The binder covers a patch of phosphopantetheine adenylyltransferase where a helix lies beside a β-strand, presenting a mix of hydrophobic side chains, charged groups and exposed backbone. The binder is a nanobody, and residues are numbered sequentially along each chain, not by an antibody scheme. All structures here are computed, and the effect of each swap is inferred from a model's assessment of the interface, not measured.

Target sequence: MKVMYPGSFDPITTGHIDLIERCAKMFDHVVVAIMVNEKKSGTFTMSERLEMAHECLSHLSNVEVVIGEGLTIDFAEKQACPILIRGIRAVMDYENELQLATSNRVLNETIETLFLVASPKYSYISSSVAREIARYGGDLKGFVPQSVATRLYQKYDIVV

Starting nanobody: QVQLQESGGGLVQPGGSLRLSCAASGFTISDYTMSWVRQAPGEGREWVSDIVKLDDLKFYADSVKGRFTIARDNVKNTLYLLMDSLKSDDTAVYYCARSDIVIIGARGLNYDHWGQGTQVTVSS

Folding the sequences together gives this model.
Amino acid sequence: MKVMYPGSFDPITTGHIDLIERCAKMFDHVVVAIMVNEKKSGTFTMSERLEMAHECLSHLSNVEVVIGEGLTIDFAEKQACPILIRGIRAVMDYENELQLATSNRVLNETIETLFLVASPKYSYISSSVAREIARYGGDLKGFVPQSVATRLYQKYDIVV
Amino acid sequence: QVQLQESGGGLVQPGGSLRLSCAASGFTISDYTMSWVRQAPGEGREWVSDIVKLDDLKFYADSVKGRFTIARDNVKNTLYLLMDSLKSDDTAVYYCARSDIVIIGARGLNYDHWGQGTQVTVSS
């Protein structure tokens, strides 16, 4: 079974890595799709996100990292991924993710969404929280791997 | 007609170096993700390296990182793999492959064209 984990990964966090590692144990192949959002510039370029994701995931032999364009369900179908994986950390995540999963099912009935519950250890971690901590020179330990932390500090010109 | 032709394989001693070439015709290599994939006798295909169409970023499998270098020459429309510090475990048929998306670490799943392969043998 080949599954897709789509997201912005701006940047990839320990929360993402935990879920992707769990997927890599449960499924034959995992496609981590960094999705282009043309309406939003983001903090890191697509090249930077790709580099960071590879650095964090290259130890997983059944994980591939891609850049995806267009509608997620269209891209998932083209990549032969009948299942989209999303992580749920909190109730607000579930409400937003359920709405998106319902819309995706209307657009393409052949693509299912599976939710993985975040481990309690990672339930407070997000890309936006990591970015905010970095912006003010805070300690990123536990939020992102060291290689990602270095890139975050560099992006905001933080000397550590 | 899209064609990929590998060359430069051969017999080399452990610790030696080798440069593989993949001549491309019928398309411009800078418009695609270009990859090296290898297959040892009796084994499945193993991803080795990518050079992606996004900013010519280069990626390597952990097993070859620090020893292999991927490059492309857009004037000659040719992909290269420079292999240093070769080990017996590097013995395989080496293929170049093309993908129309940005992808790294693919296990042969999203390549639309393959070369015929070139044999690399590392033995004393």
């Amino acid at each position: 079974m080949k599954v897709m984990y789509p997201g912005s990964f701006d940047p990839i966090t320990t929360g993402h890595i935990d879920l992707i590692e769990r997927c890599a144990k449960m499924f034959d192949h995992v496609v981590v799709a960094i999705m282009v959002n043309e309406k939003k510039s983001g903090t890191f370029t697509m090249s930077e996100r790709l580099e960071m994701a590879h650095e964090c995931l290259s130890h997983l032999s059944n994980v591939e990292v891609v850049i995806g364009e267009g509608l997620t369900i269209d891209f998932a179908e083209k990549q032969a991924c009948p299942i989209l994986i999303r992580g749920i950390r909190a109730v607000m995540d579930y409400e937003n993710e359920l709405q998106l999963a319902t819309s995706n099912r209307v657009l393409n009935e052949t693509i299912e969404t599976l939710f993985l519950v975040a481990s309690p250890k990672y339930s407070y971690i997000s890309s936006s929280v990591a970015r905010e901590i970095a912006r003010y020179g805070g300690d990123l330990k536990g939020f992102v791997p060291q290689s990602v932390a270095t890139r975050l500090y560099q992006k905001y010109d933080i000397v550590v | 007609q899209v064609q990929l032709q590998e060359s430069g394989g051969g017999l080399v001693q452990p610790g030696g170096s080798l440069r593989l070439s993949c001549a491309a015709s019928g398309f411009t290599i800078s418009d695609y993700t270009m990859s090296w994939v290898r297959q040892a006798p009796g084994e499945g295909r193993e991803w080795v390296s990518d050079i992606v169409k996004l900013d010519d970023l280069k990626f390597y499998a952990d097993s070859v990182k620090g020893r292999f270098t991927i490059a492309r020459d857009n004037v000659k429309n040719t992909l290269y793999l420079l292999m240093d510090s070769l080990k017996s475990d590097d013995t395989a048929v080496y293929y170049c492959a093309r993908s129309d998306i940005v992808i790294i670490g693919a296990r042969g799943l999203n390549y639309d064209h393959w070369g015929q392969g070139t044999q690399v043998t590392v033995s004393s």

At the start, the binder's CDR2 lies against the target helix that carries Met46, Ser47, Leu50, Glu51 and His54. CDR3 runs along the strand, forming backbone hydrogen bonds with target Val65 and Ile67. From the binder's framework, Trp47 touches target His54 and Asp62 hydrogen-bonds to target Ser58. Each trial alters the working design, the best sequence so far, and is compared with it.

## Trial 1: Val102 and Ala106

Two CDR3 swaps come together, Val102 to Tyr and Ala106 to Lys. Val102 rests against target Ile67 and pairs with its backbone, while Ala106 only grazes target Glu64. By the model, the variant is far less likely to bind. It has no reliable pose, so its contacts cannot be read. Either larger side chain might disturb the fit of CDR3 along the strand, but their effects are not separated.

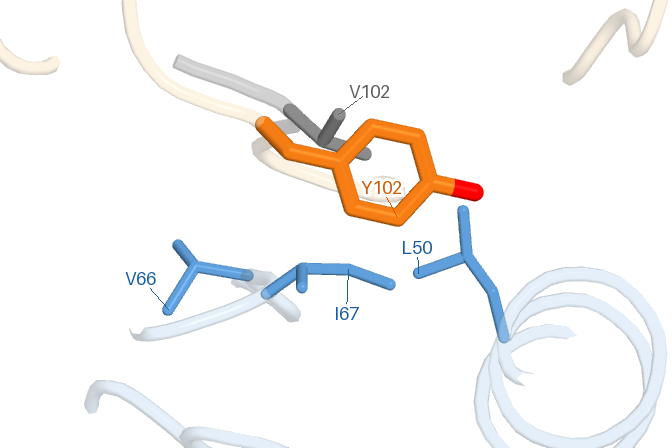
Val102 to Tyr, laid onto the earlier pose near target Leu50, Val66 and Ile67, with the old side chain gray, the new one orange and target residues blue. These views use one predicted model apiece and draw its polar contacts as dashes; the text goes by what most predictions agree on, which may be fewer bonds.

## Trial 2: Leu57

The swap is Leu57 to Trp in CDR2, where the leucine lies against target Ser47 and Glu51. Binding becomes less likely, by the model, and leucine stays. The variant cannot be placed with confidence, although a plausible explanation is that the broad indole ring is hard to fit against the helix without displacing its neighbours.

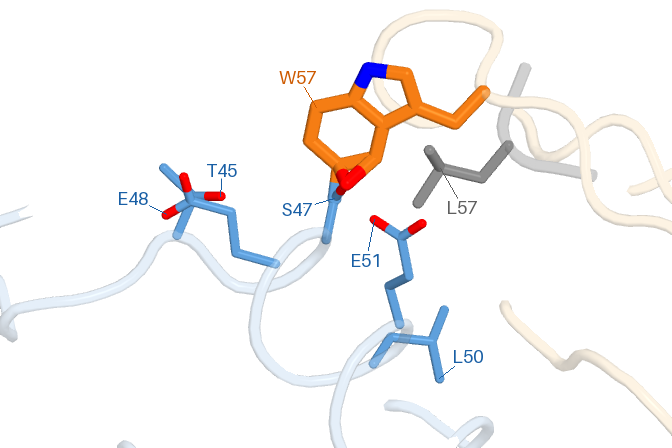
Leu57 to Trp, with target Ser47, Glu48, Leu50 and Glu51.

## Trial 3: Ile104

Ile104 to Val shortens a CDR3 residue that links the two parts of the site: its side chain meets target Leu50 and His54, and its backbone bonds to that of target Val65. The model finds this variant far more likely to bind, and it becomes the working design.

Valine keeps the same contacts, while binder Ile101 now reaches target Val66 and binder Ile103 reaches target Glu64. Removing one carbon probably lets the loop settle closer to the strand, while preserving the β-branched shape that suits an extended backbone.

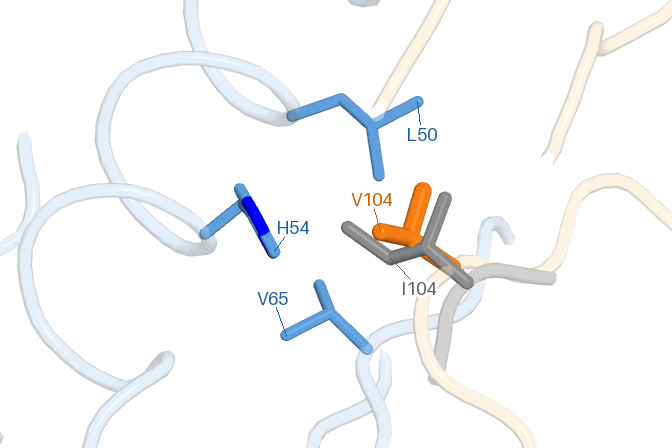
Ile104 to Val, with target Leu50, His54 and Val65.

## Trial 4: Leu57 and Val104

This trial combines Leu57 to Arg with Val104 to Leu. Binder Leu57 contacts target Ser47 and Glu51, and binder Val104 sits against target Leu50 and His54 while bonding to the Val65 backbone. The pair leaves the nanobody much less likely to bind, by the model, and is dropped. No dependable pose emerges. Leucine may be too large for the space that valine fills, but the arginine could also be responsible.

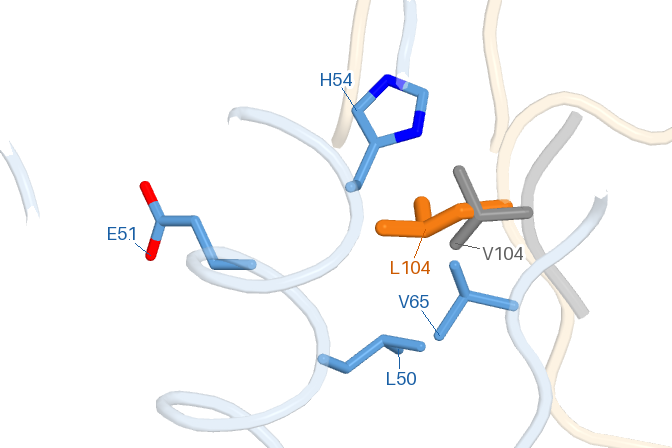
Val104 to Leu, with target Leu50, Glu51, His54 and Val65.

## Trial 5: Ile103 and Asn110

The swaps are Ile103 to Val and Asn110 to Ser, both in CDR3. Ile103 lies across target Glu64 and Val66, and Asn110 hydrogen-bonds to target Lys2 and Glu64. By the model, the result is more likely to bind, and both swaps enter the working design.

Val103 covers the same strand residues, Ser110 keeps the bond to Glu64 but not to Lys2, and binder Leu109 comes to rest on target Lys2. Smaller side chains may let the loop lie more comfortably on the strand, though neither swap can be credited alone.

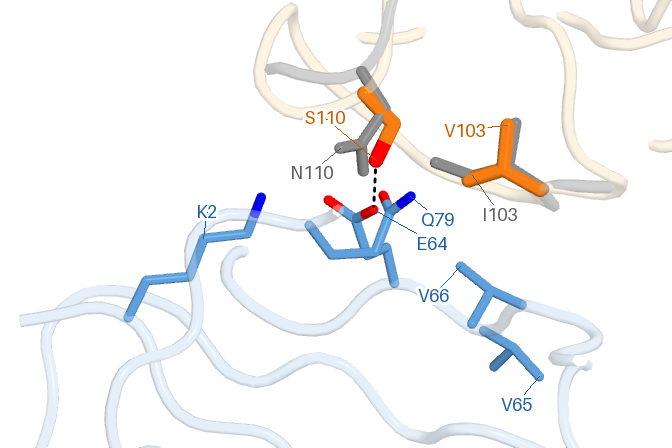
Ile103 to Val and Asn110 to Ser, with target Lys2, Glu64, Val65, Val66 and Gln79.

## Trial 6: Phe59 and Arg107

Phe59 to Glu in CDR2 accompanies Arg107 to Ser in CDR3. The phenyl ring covers target Leu50, Glu51 and His54, while the arginine leans on target Ser61 and hydrogen-bonds to its backbone. The modelled likelihood of binding falls sharply, and neither swap is kept.

Glu59 still touches His54 but puts a negative charge close to target Glu51. Ser107 makes no lasting contact, and binder Leu57 loses target Ser47. Charge repulsion and lost hydrophobic cover are a likely cause, although this trial does not isolate them.

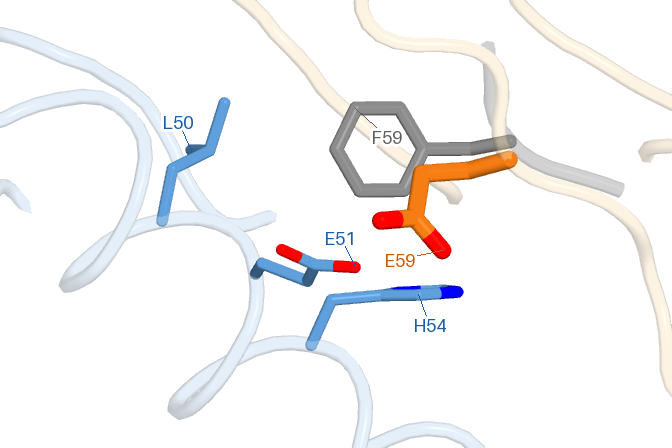
Phe59 to Glu, with target Leu50, Glu51 and His54.

## Trial 7: Phe59

Phe59 to Tyr adds a hydroxyl to the binder ring that lies over target Leu50, Glu51 and His54. This variant is far less likely to bind, by the model, so phenylalanine remains. Tyrosine retains Leu50 and Glu51 but loses His54, and binder Leu109 parts from target Lys2. The hydroxyl needs both room and a polar partner, and accommodating it may push the ring out of position.

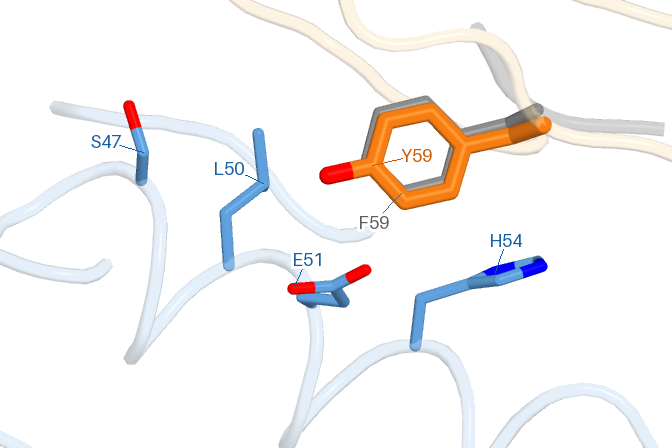
Phe59 to Tyr, with target Ser47, Leu50, Glu51 and His54.

## Trial 8: Ala106

Ala106 to Leu enlarges a CDR3 residue that just brushes target Glu64. The model rates binding as much less likely, and alanine is retained. The leucine makes only a glancing contact with target Ser61. These contacts do not explain so large an effect, though the loop may need a small residue here to hold its shape.

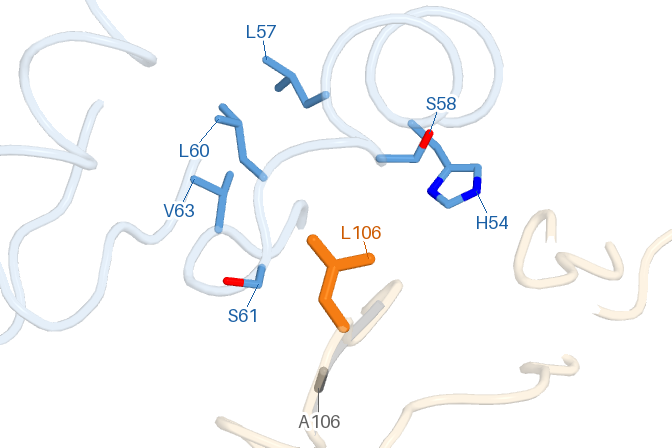
Ala106 to Leu, with the old binder laid onto the new pose near target His54, Ser58, Ser61 and Val63.

## Trial 9: Leu54

In CDR2, Leu54 to Tyr replaces a side chain that touches target Met46 and Ser47. By the model, the nanobody is less likely to bind, and the swap is set aside. Tyrosine keeps Met46 but trades Ser47 for target Ile67. That shift suggests that a long, flat ring fits this end of the helix less well than a compact aliphatic group.

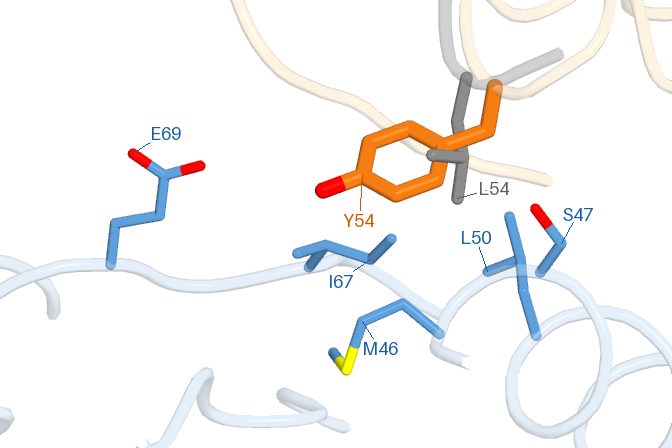
Leu54 to Tyr, with target Met46, Ser47, Leu50, Ile67 and Glu69.

## Trial 10: Leu54 and Val104

Leu54 to Ile is paired with Val104 to Ile. Binder Leu54 meets target Met46 and Ser47, while binder Val104 meets target Leu50, His54 and the Val65 backbone. The combination is less likely to bind, by the model, and the working design stands.

Both isoleucines preserve those contacts, and binder Val102 gains one with target Leu50, so the contacts alone do not account for the decline. Trial 3 points to the extra bulk at position 104 as the likelier cause.

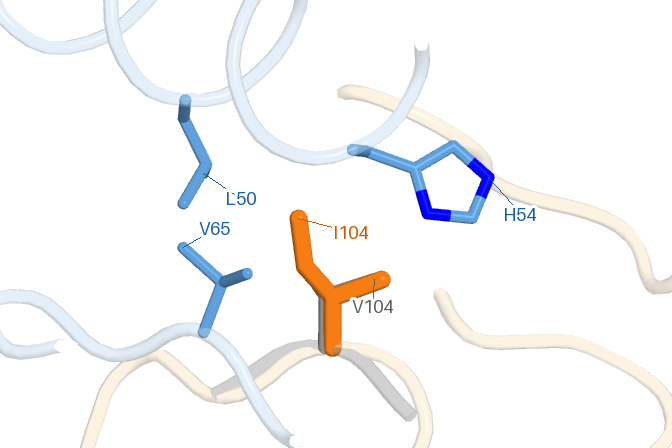
Val104 to Ile, with target Leu50, His54 and Val65.

## Trial 11: Leu54

Leu54 to Ile is now made alone, at the binder's contact with target Met46 and Ser47. The model finds the variant about as likely to bind as the working design, which keeps its leucine. Isoleucine touches the same residues, so the position appears to accept either branching pattern. This supports attributing the decline in trial 10 to Ile104.

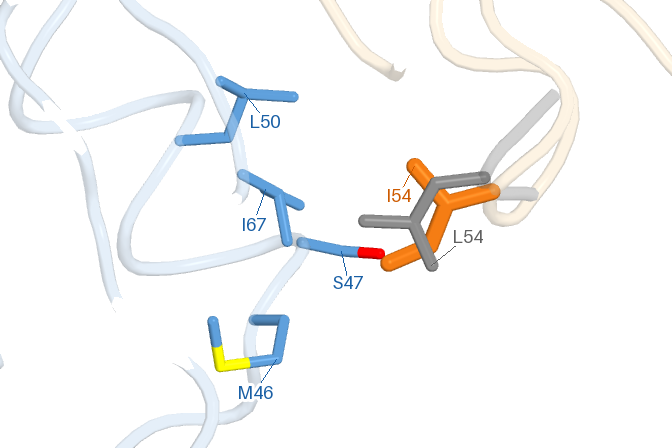
Leu54 to Ile, with target Met46, Ser47, Leu50 and Ile67.

## Trial 12: Val104

Val104 to Gln puts a polar side chain at the CDR3 position that contacts target Leu50 and His54 and pairs with Val65. Binding is far less likely, by the model, and valine stays. The prediction gives no trustworthy pose. Glutamine is longer and lacks β-branching, and its amide would probably be costly to bury beside Leu50.

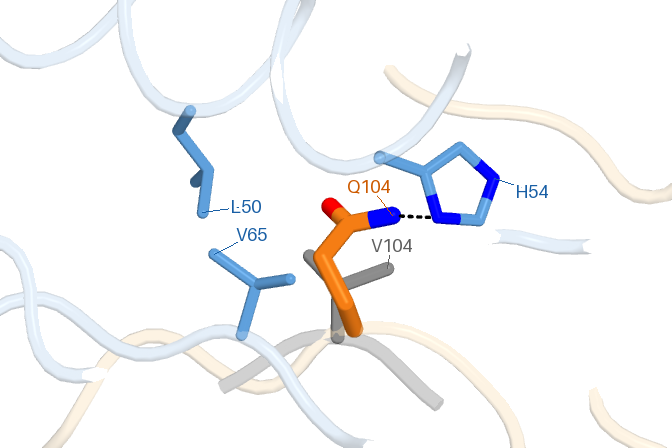
Val104 to Gln, with target Leu50, His54 and Val65.

## Trial 13: Leu54

Leu54 to Phe places an aromatic ring where the binder's leucine rests on target Met46 and Ser47. The model judges this variant less likely to bind, and it is not carried forward. Phenylalanine finds no stable contact with the target. Taken with the tyrosine and isoleucine results, this suggests that size and shape matter here more than hydrophobicity alone.

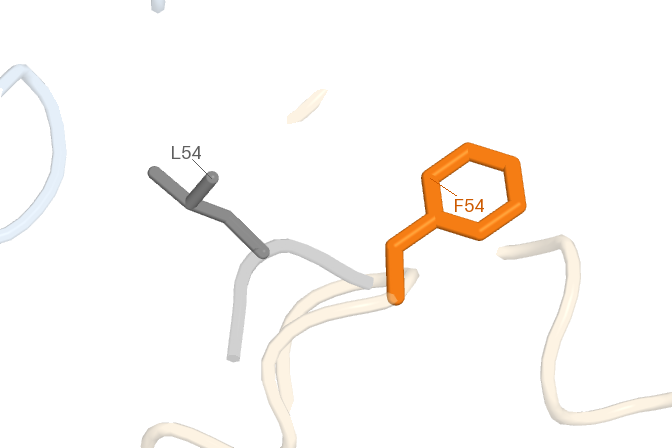
Leu54 to Phe, with the old binder laid onto the new pose and no target residue drawn.

## Trial 14: Leu57

Leu57 to Val shortens the CDR2 side chain that spans target Ser47 and Glu51. The swap makes binding less likely, by the model, and is discarded. Valine holds Glu51 but no longer reaches Ser47. Since tryptophan also does worse here, leucine seems to supply enough reach without excess bulk.

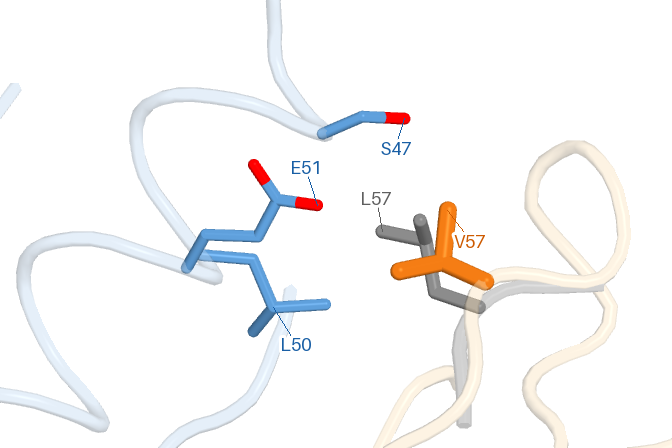
Leu57 to Val, with target Ser47, Leu50 and Glu51.

## Trial 15: Asp55 and Leu57

Asp55 to Glu and Leu57 to Trp both lie in CDR2. The aspartate hydrogen-bonds to target Ser47, and the leucine touches Ser47 and Glu51. By the model, the double variant is far less likely to bind, leaving the working design unchanged.

Trp57 spreads over target Met46, Ser47, Leu50 and Ile67, and binder Ile101 gains target Gln79. However, Glu55 has no persistent contact, binder Leu54 loses Met46 and Ser47, and binder Phe59 loses target His54. The indole appears to gain its contacts at its neighbours' expense, though the lost hydrogen bond at position 55 may contribute too.

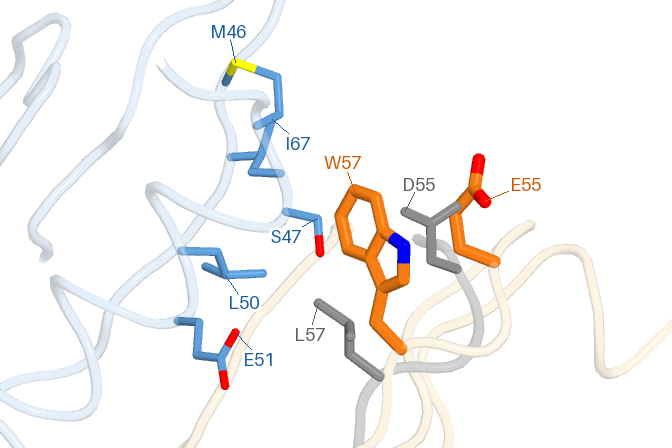
Leu57 to Trp and Asp55 to Glu, with target Met46, Ser47, Leu50, Glu51 and Ile67.

## Trial 16: Arg107

Arg107 to Thr replaces the CDR3 residue that lies against target Ser61 and bonds to its backbone. The variant is more likely to bind, by the model, and becomes the working design.

Threonine only skims target His29, and binder Leu109 loses its contacts with target Lys2 and His29, so the contacts do not explain the gain. A short, β-branched residue may favor a suitable loop conformation. Serine at this position is tested only alongside Phe59 to Glu, and so offers no clean comparison.

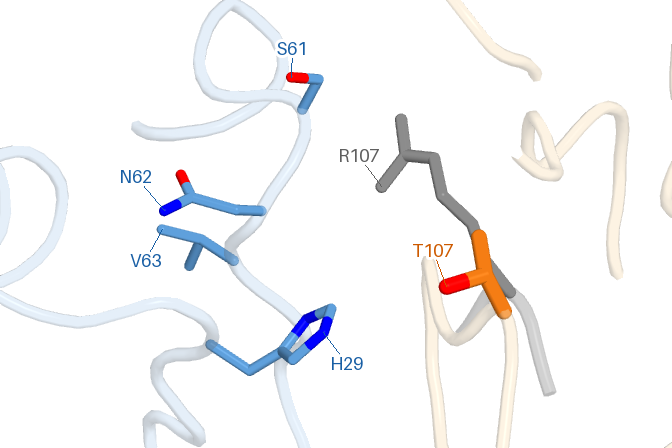
Arg107 to Thr, with target His29, Ser61, Asn62 and Val63.

## The final design

The best design of the series carries Ile103 to Val, Ile104 to Val, Arg107 to Thr and Asn110 to Ser. By the model, it is far more likely to bind than the starting nanobody, and its interface is predicted with confidence.

Final nanobody: QVQLQESGGGLVQPGGSLRLSCAASGFTISDYTMSWVRQAPGEGREWVSDIVKLDDLKFYADSVKGRFTIARDNVKNTLYLLMDSLKSDDTAVYYCARSDIVVVGATGLSYDHWGQGTQVTVSS

The CDR2 and framework contacts of the start are preserved. In CDR3, Asp100 forms a salt bridge with target Lys78, Ile101 lies against target Val66 and Phe75, Ala106 rests on target Glu64, and Ser110 hydrogen-bonds to target Glu64 and Gln79.

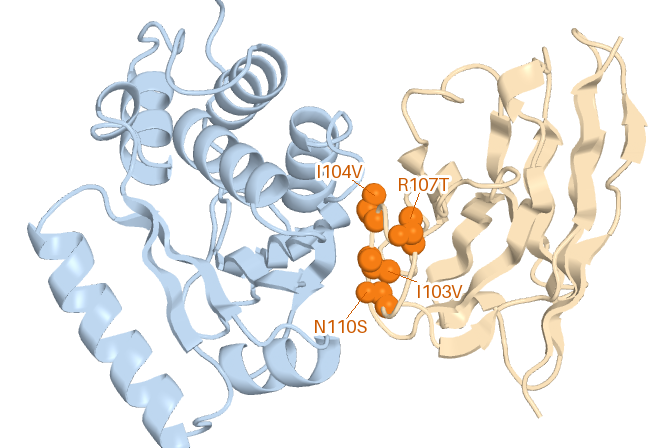
The whole final complex, with the target pale blue, the binder pale orange and the side chains that differ from the start as orange spheres.

## What this target wants from a binder

Along the strand, the predictions favor a CDR3 that pairs its backbone with target Val65 and Ile67 and presents compact side chains. The clearest preference is for valine at binder position 104, facing target Leu50 and His54, where even isoleucine does worse. Alanine is preferred to leucine at 106, and threonine to arginine at 107. Binder Val103 and Ser110 are favored as a pair.

Along the helix, the predictions favor phenylalanine at binder position 59, leucine at 57, and leucine or isoleucine at 54. Binder Asp55 supplies a hydrogen bond to target Ser47, although its contribution is not tested alone.

The predictions argue against aromatic rings at binder positions 54 and 57, a shortened side chain at 57, tyrosine at 59, a long polar residue at 104 and, less certainly, a negative charge beside target Glu51. On this surface, they generally favor a side chain that fits without disturbing its neighbours over a larger one that reaches more of the target.